The target was an AMP-binding enzyme from Phenylobacterium sp., with the sequence: MVDDLVRNRTEDGAADILTVGGVRIDAGEIERVIEGHDSVAEAACVGAADGVHAYVVVASDARATDVLEADLKGLVRRDVGPAAAPVEVRFLSGLPRAKSGAVVRRILRKVAAGDLSNLGDPASLVEPAVLDELLKSPASA

The starting design was a 67-residue minibinder, with the sequence: SYERELERLYLRAAREIRAASTREEKRALLRKFRREVRALRRANGGGDPEQFFMRREFIKKAEALVQ

Predicted structure:
């Protein structure tokens, strides 16, 4: 369980800091590690009560598979640490971005918390269809 | 400038991709270009959100060369 979560409230995406079993986990560090993977085009990580949630867009020549998910979790375990390995990974076709280009982390934090209410006007996003995708149950394979 | 550096990386990648003999080689060069774009982003502090659109457009151009 997460002992403490310090949340960054800016759209510009300094990442959440969690304490899990006395270990500090920087969701931004997880995000950078995941984005370094050749199969990943974009990633955004946010903290929730149950840990870090990673929202991942795959590269155009890659596929969103259980193998890739396991690869990313392994990479996080190796490069960030075993306390970070329980990261929840969800694949999306794109991230919710404001017209400025900034990731709207507020939306992702709400979705990670299981709160699908008041995600905002789809027309405010570069790709409004991402909201529809986030509203669907996260059906894994 | 950021745009000029990104364009320079793209033009080099495009030459390499066009010269490659196999689709596998082209894909490897595309992945190399993506890594260079990420490195440029980090060198500029992750920066200005509008730079995201510039990066995306050059990535799409490079992807089209591998099709």
């Amino acid at each position: 369980m997460v002992d403490d979560l310090v949340r960054n409230r800016t759209e510009d995406g300094a990442a959440d800091i969690l304490t899990v079993g006395g270990v500090r986990i920087d969701a931004g560090e997880i995000e950078r590690v995941i984005e370094g993977h050749d199969s990943v085009a974009e990633a955004a990580c946010v903290g929730a009560a149950d840990g870090v949630h990673a929202y991942v867009v795959v590269a155009s020549d890659a596929r969103a598979t259980d193998v890739l998910e396991a690869d990313l979790k392994g990479l996080v375990r190796r490069d960030v640490g075993p306390a970070a390995a329980p990261v929840e990974v969800r694949f999306l076709s794109g991230l919710p971005r404001a017209k400025s280009g900034a990731v709207v982390r507020r939306i992702l934090r709400k979705v990670a918390a299981g709160d699908l209410s008041n995600l905002g006007d789809p027309a405010s996003l570069v790709e409004p269809a991402v909201l529809d995708e986030l509203l669907k149950s996260p059906a894994s394979a | 400038s950021y745009e000029r550096e990104l364009e320079r990386l793209y033009l080099r990648a495009a030459r390499e991709i066009r010269a490659a003999s196999t689709r596998e080689e082209k894909r490897a060069l595309l992945r190399k270009f993506r890594r260079e774009v990420r490195a440029l982003r980090r060198a500029n502090g992750g920066g200005d959100p509008e730079q995201f659109f510039m990066r995306r457009e050059f990535i799409k151009k490079a992807e089209a060369l591998v099709q």

The site on the target consisted mostly of loops. The binder's second helix presented arginines to an acidic patch formed by target Glu35, Asp38 and Asp61. Its third helix lay against the target loop running from Arg97 to Ala102, and also reached target Glu42, Ser60, Val126 and Glu127. All structures and binding effects described here were predicted by computation, and none was measured experimentally. Each trial made a swap in the best design so far, called the incumbent, and was judged against it.

The first trial put leucine in place of binder Glu63, a third-helix residue that hydrogen-bonded to target Ser60. The variant ranked far lower, and the starting design remained the incumbent. No reliable bound arrangement emerged. A leucine side chain cannot form hydrogen bonds, so losing the link to Ser60 was a plausible cause.

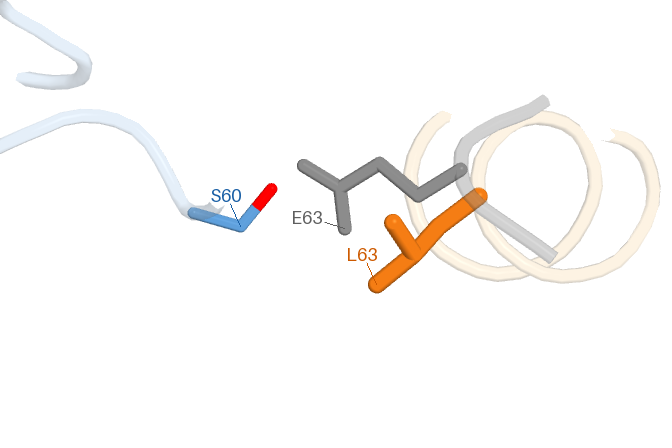
Leucine in place of binder Glu63 near target Ser60, with the old side chain in gray, the new one in orange and target residues in blue. These views use one predicted model apiece and draw its polar contacts as dashes; the text follows the consensus of the predictions, so the two can differ.

Trial 2 put tryptophan in place of binder Phe52, which rested against target Glu42 and Arg97 from the third helix. The modelled interaction became much stronger, and this variant became the incumbent. Trp52 kept the contact with Arg97, reached target Val126 and hydrogen-bonded to Glu42. The indole probably suited this partly polar surface because it combines a broad aromatic face with an NH donor.

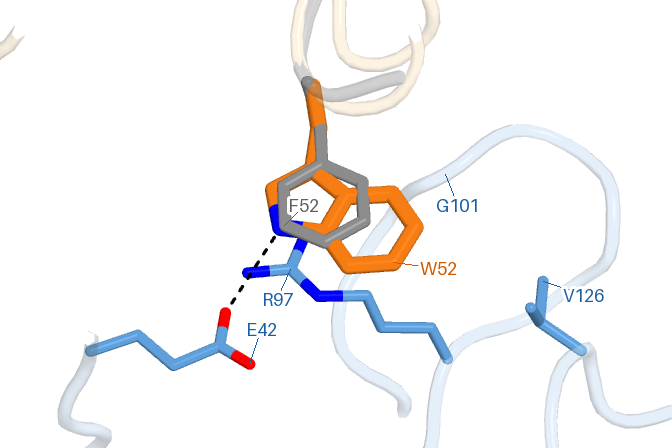
Tryptophan in place of binder Phe52, with target Glu42, Arg97, Gly101 and Val126.

Trial 3 placed glycine at binder Glu63, which both touched and hydrogen-bonded to target Ser60. This swap was expected to hurt badly and was dropped. Gly63 held no lasting contact with the target. Besides removing the bonding group, glycine may have loosened the third helix.

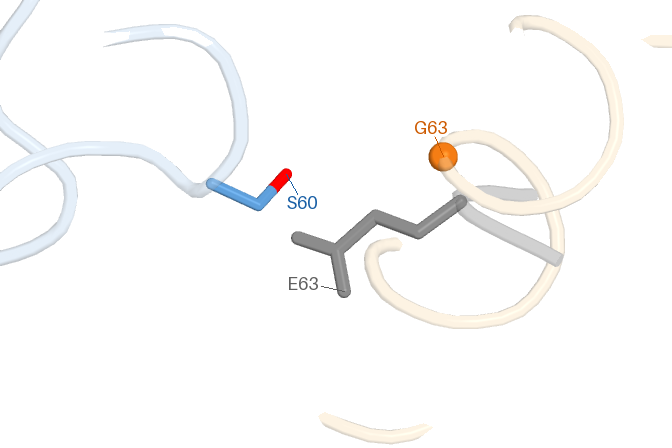
Glycine in place of binder Glu63, with target Ser60.

In trial 4, leucine took the place of binder Arg27, a second-helix residue that only grazed target Asp61. The variant ranked higher, and the swap was carried forward. Leu27 settled against Asp61. Arginine had formed no salt bridge there, so its charge was probably easy to give up, although a nonpolar contact with an aspartate offered no firm explanation for the gain.

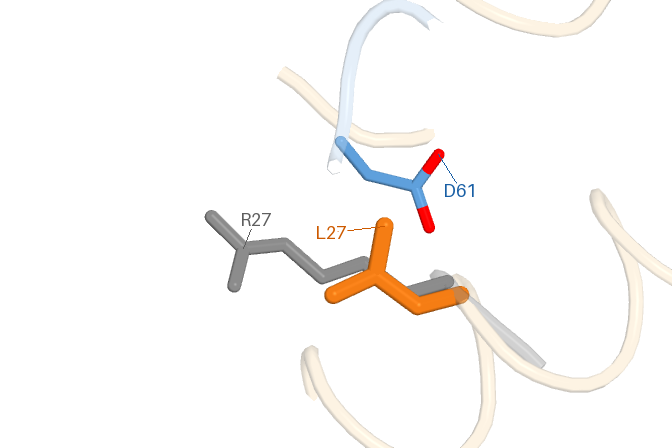
Leucine in place of binder Arg27, with target Asp61.

Trial 5 tested arginine in place of binder Trp52, which hydrogen-bonded to target Glu42 and lay against target Arg97. The modelled interaction weakened sharply, so tryptophan stayed. The variant could not be positioned on the target with confidence. Arginine might in principle pair with Glu42, but it removed the aromatic face and would likely bring positive charge close to Arg97.

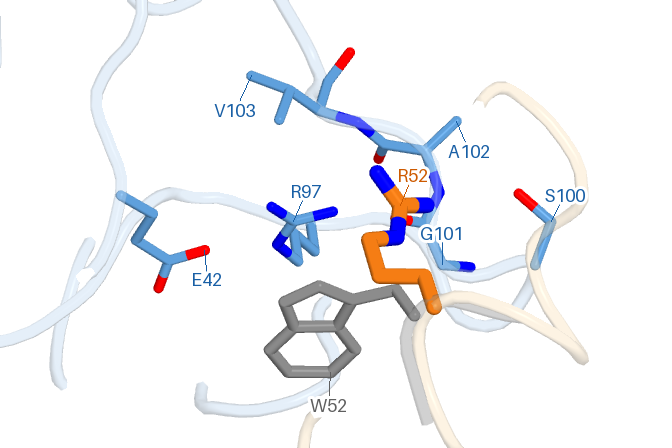
Arginine in place of binder Trp52, overlaid on the earlier design's pose, with target Glu42, Arg97 and Ser100 to Val103.

Trial 6 put alanine in place of binder Phe53, whose ring extended from the third helix to target Lys99, Ser100, Gly101 and Val126. The design ranked far below the incumbent and was set aside. Its binding geometry was uncertain. A methyl group was presumably too small to cover the loop surface that the ring had occupied.

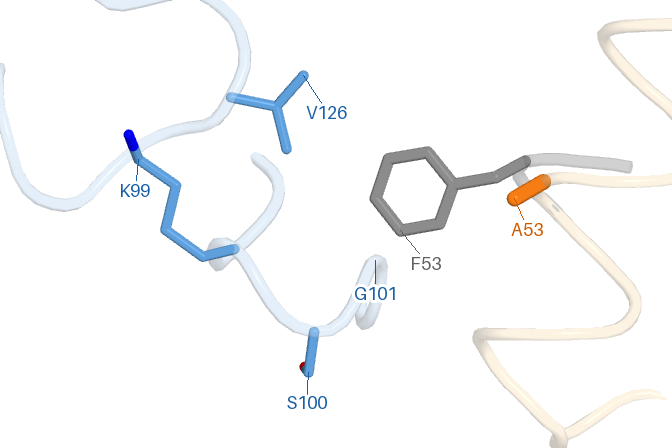
Alanine in place of binder Phe53, with target Lys99, Ser100, Gly101 and Val126.

In trial 7, alanine stood in place of binder Arg41, which formed a salt bridge from the second helix to target Glu35. The swap was expected to hurt and was not kept. Ala41 made no persistent contact with the target, suggesting that the charge pair had made a useful contribution at the acidic patch.

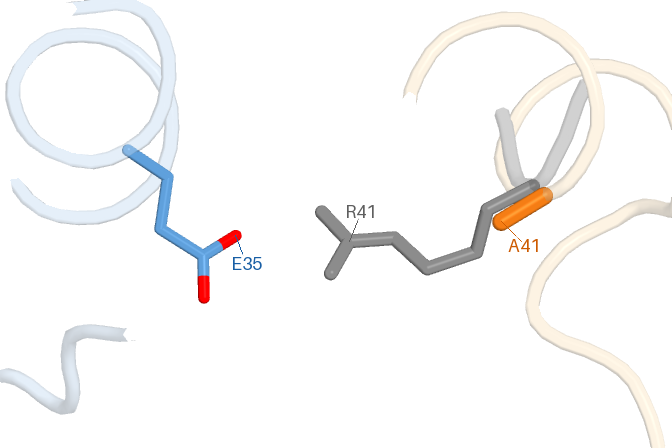
Alanine in place of binder Arg41, with target Glu35.

Trial 8 introduced serine in place of binder Glu63, the hydrogen-bond partner of target Ser60. A much lower ranking followed, leaving the incumbent unchanged. The prediction gave no dependable picture of the complex. Serine can form hydrogen bonds, but it probably lacked the reach or the charge that glutamate supplied.

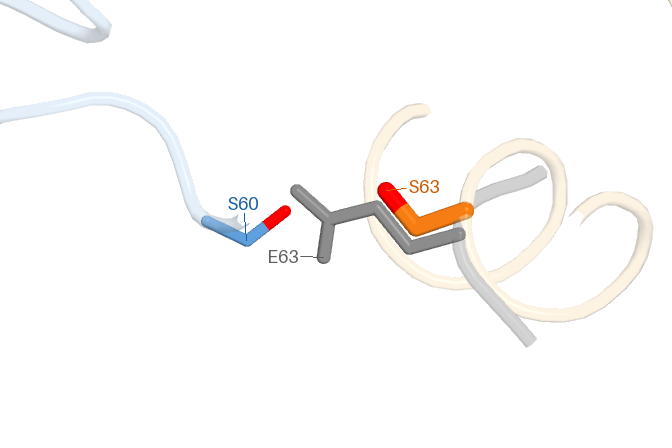
Serine in place of binder Glu63, with target Ser60.

Trial 9 put alanine in place of binder Leu27, which leaned on target Asp61. The modelled interaction got weaker, and leucine was retained. Ala27 did not consistently reach the target. The shorter side chain accounted for the missing contact, though not necessarily for the lower ranking.

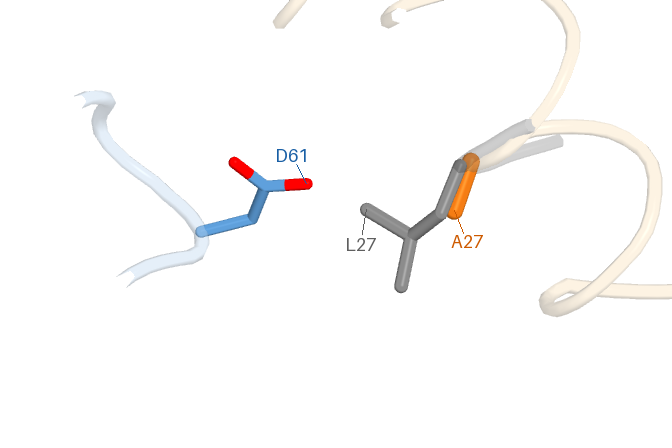
Alanine in place of binder Leu27, with target Asp61.

Trial 10 tested proline in place of binder Arg42, a second-helix residue that hydrogen-bonded to the backbone of target Arg32. This variant ranked far lower and was discarded. Pro42 had no stable target contact, although binder Arg38 gained a hydrogen bond to the backbone of target Val40 and binder Glu63 pressed against target Ser60. Proline lacks the backbone NH that a helix needs, so distortion may have compounded the lost bond.

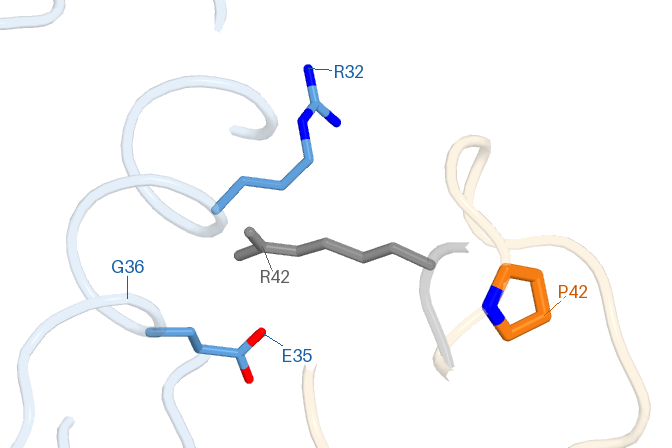
Proline in place of binder Arg42, with target Arg32, Glu35 and Gly36.

In trial 11, lysine went in place of binder Glu63, reversing the charge of the residue hydrogen-bonded to target Ser60. The swap was expected to hurt greatly, and glutamate stayed. No trustworthy placement of the binder was obtained. Lysine is long and polar, but its ammonium group cannot accept a hydrogen bond, which pointed to a preference for the carboxylate itself.

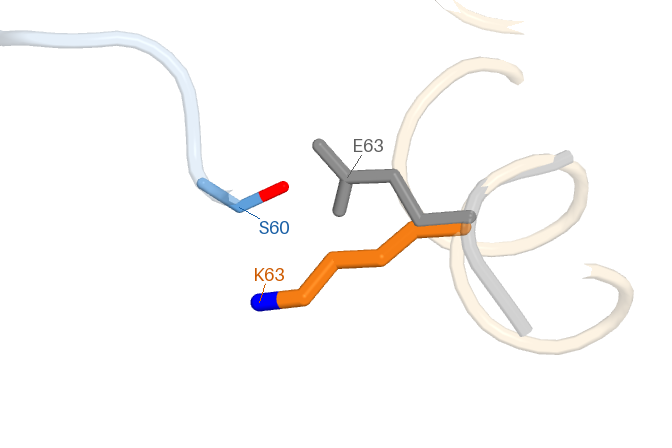
Lysine in place of binder Glu63, with target Ser60.

Trial 12 put lysine in place of binder Arg38, which touched target Glu35 and Gly36 from the second helix and hydrogen-bonded to the Glu35 backbone. The swap was expected to help and joined Trp52 and Leu27 in the incumbent. Lys38 still lay against Glu35 and bonded to the backbones of target Glu35, His37 and Val40. Elsewhere, binder Arg31 lost its contact with target Asp38, and binder Arg42 lost its bond to target Arg32. The compact ammonium group probably fitted the cluster of backbone carbonyls better than a flat guanidinium, outweighing those losses.

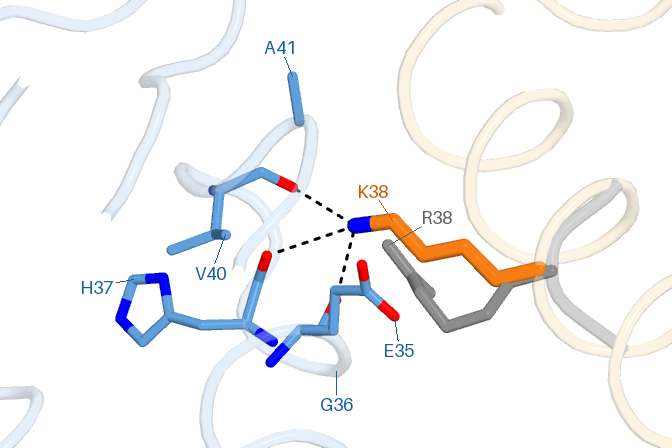
Lysine in place of binder Arg38, with target Glu35, Gly36, His37, Val40 and Ala41.

Trial 13 examined valine in place of binder Phe53, which covered target Lys99, Ser100, Gly101 and Val126. The modelled interaction was far weaker, and the incumbent stood. Val53 merely brushed Ser100 and Gly101. Binder Trp52 picked up contact with Gly101, but the main-chain hydrogen bond between binder Glu50 and target Ser100 disappeared, as did the packing of binder Lys38 against target Glu35. Valine was apparently too short to support the loop, and its branched shape also suits helices poorly.

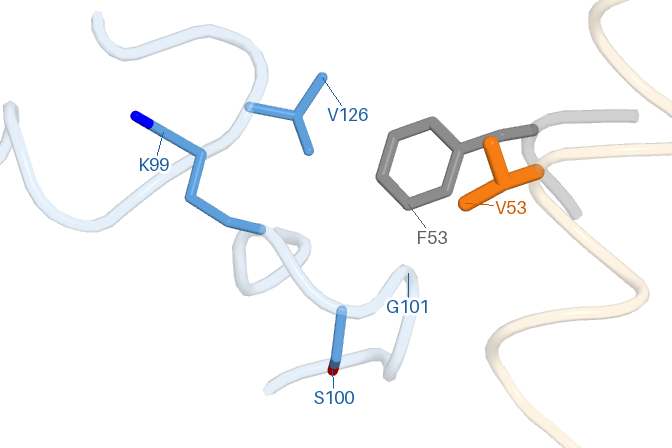
Valine in place of binder Phe53, with target Lys99, Ser100, Gly101 and Val126.

Trial 14 put tryptophan in place of binder Phe53, at the same surface of target Lys99 to Gly101 and Val126. The ranking was essentially unchanged, so phenylalanine was kept. Trp53 contacted Lys99 and Val126 and hydrogen-bonded to the Lys99 backbone, but neither it nor binder Pro49 stayed against Gly101. The new bond may have roughly offset the lost packing, with either large aromatic ring able to serve here.

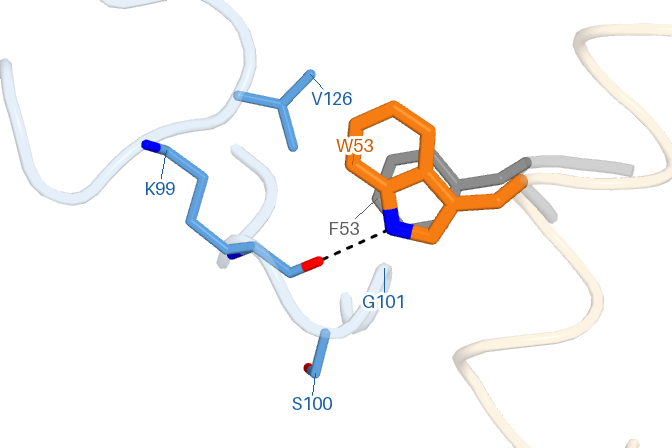
Tryptophan in place of binder Phe53, with target Lys99, Ser100, Gly101 and Val126.

In trial 15, histidine took the place of binder Arg34, a second-helix residue in a salt bridge with target Asp61. The variant ranked much lower and was not carried forward. His34 touched target Ala59 and hydrogen-bonded to target Ser60, against which binder Glu63 also gained packing. However, the salt bridge was gone, binder Leu27 left Asp61, and binder Lys38 lost its packing with target Glu35. A shorter, mostly neutral side chain seemed unable to make up for the charge pair.

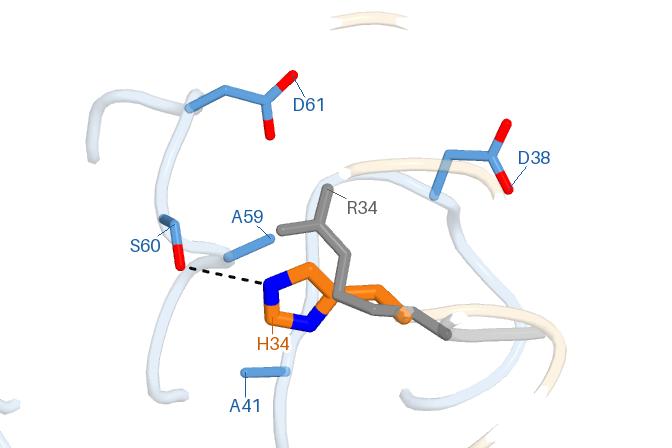
Histidine in place of binder Arg34, with target Asp38, Ala41, Ala59, Ser60 and Asp61.

Trial 16 put glycine in place of binder Leu27, which sat against target Asp61. The modelled interaction stayed about as strong, and the incumbent was retained. Gly27 made no sustained contact with the target. The contacts did not explain why glycine was tolerated when alanine had ranked lower, and the result argued against crediting leucine's packing alone.

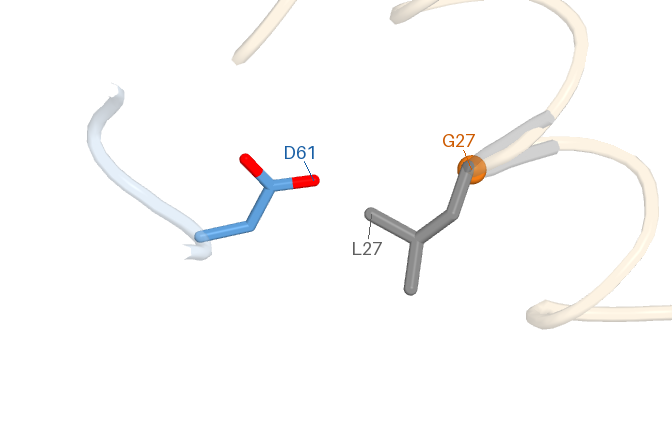
Glycine in place of binder Leu27, with target Asp61.

The best design overall was the incumbent from trial 12, with the sequence: SYERELERLYLRAAREIRAASTREEKLALLRKFRREVKALRRANGGGDPEQWFMRREFIKKAEALVQ

It carried leucine in place of Arg27, lysine in place of Arg38 and tryptophan in place of Phe52. It ranked far higher than the starting design, and its interface was predicted with confidence.

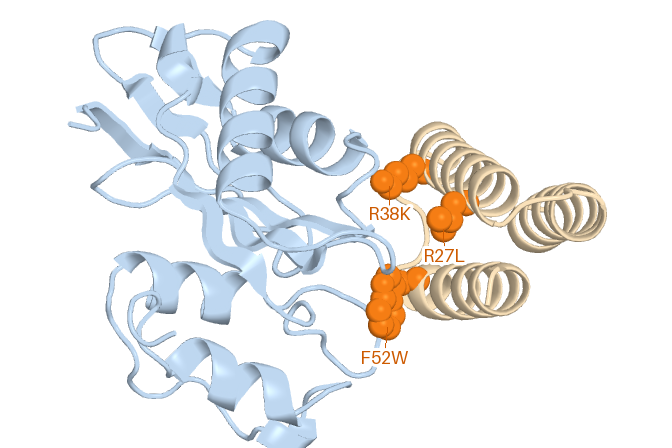
The whole final complex, with the target in pale blue, the binder in pale orange and the swapped side chains Leu27, Lys38 and Trp52 as orange spheres.

Taken together, the predictions favored a binder that brought positive charge to the acidic patch and aromatic bulk to the loop around target Gly101. On the second helix of the best design, Arg31 and Arg34 paired with target Asp61, Arg35 with target Asp38, and Arg41 with target Glu35, although only Arg34 and Arg41 were tested by swaps. Binder position 38 did better with lysine, whose tip could bond to the target backbone. Leucine was a good choice at binder position 27, but the similar result with glycine left that position's requirement unclear.

On the third helix, the predictions favored tryptophan at position 52, which offered both a ring and a donor for target Glu42, along with phenylalanine or tryptophan at position 53. Glutamate at position 63, bonded to target Ser60, far outranked every alternative tried. Binder Pro49 and Glu50 also held the loop but were never varied. The swaps predicted to be worth avoiding were small aliphatic residues at 53, arginine at 52, histidine at 34, alanine at 27 or 41, loss of the carboxylate at 63, and proline within the helix at 42.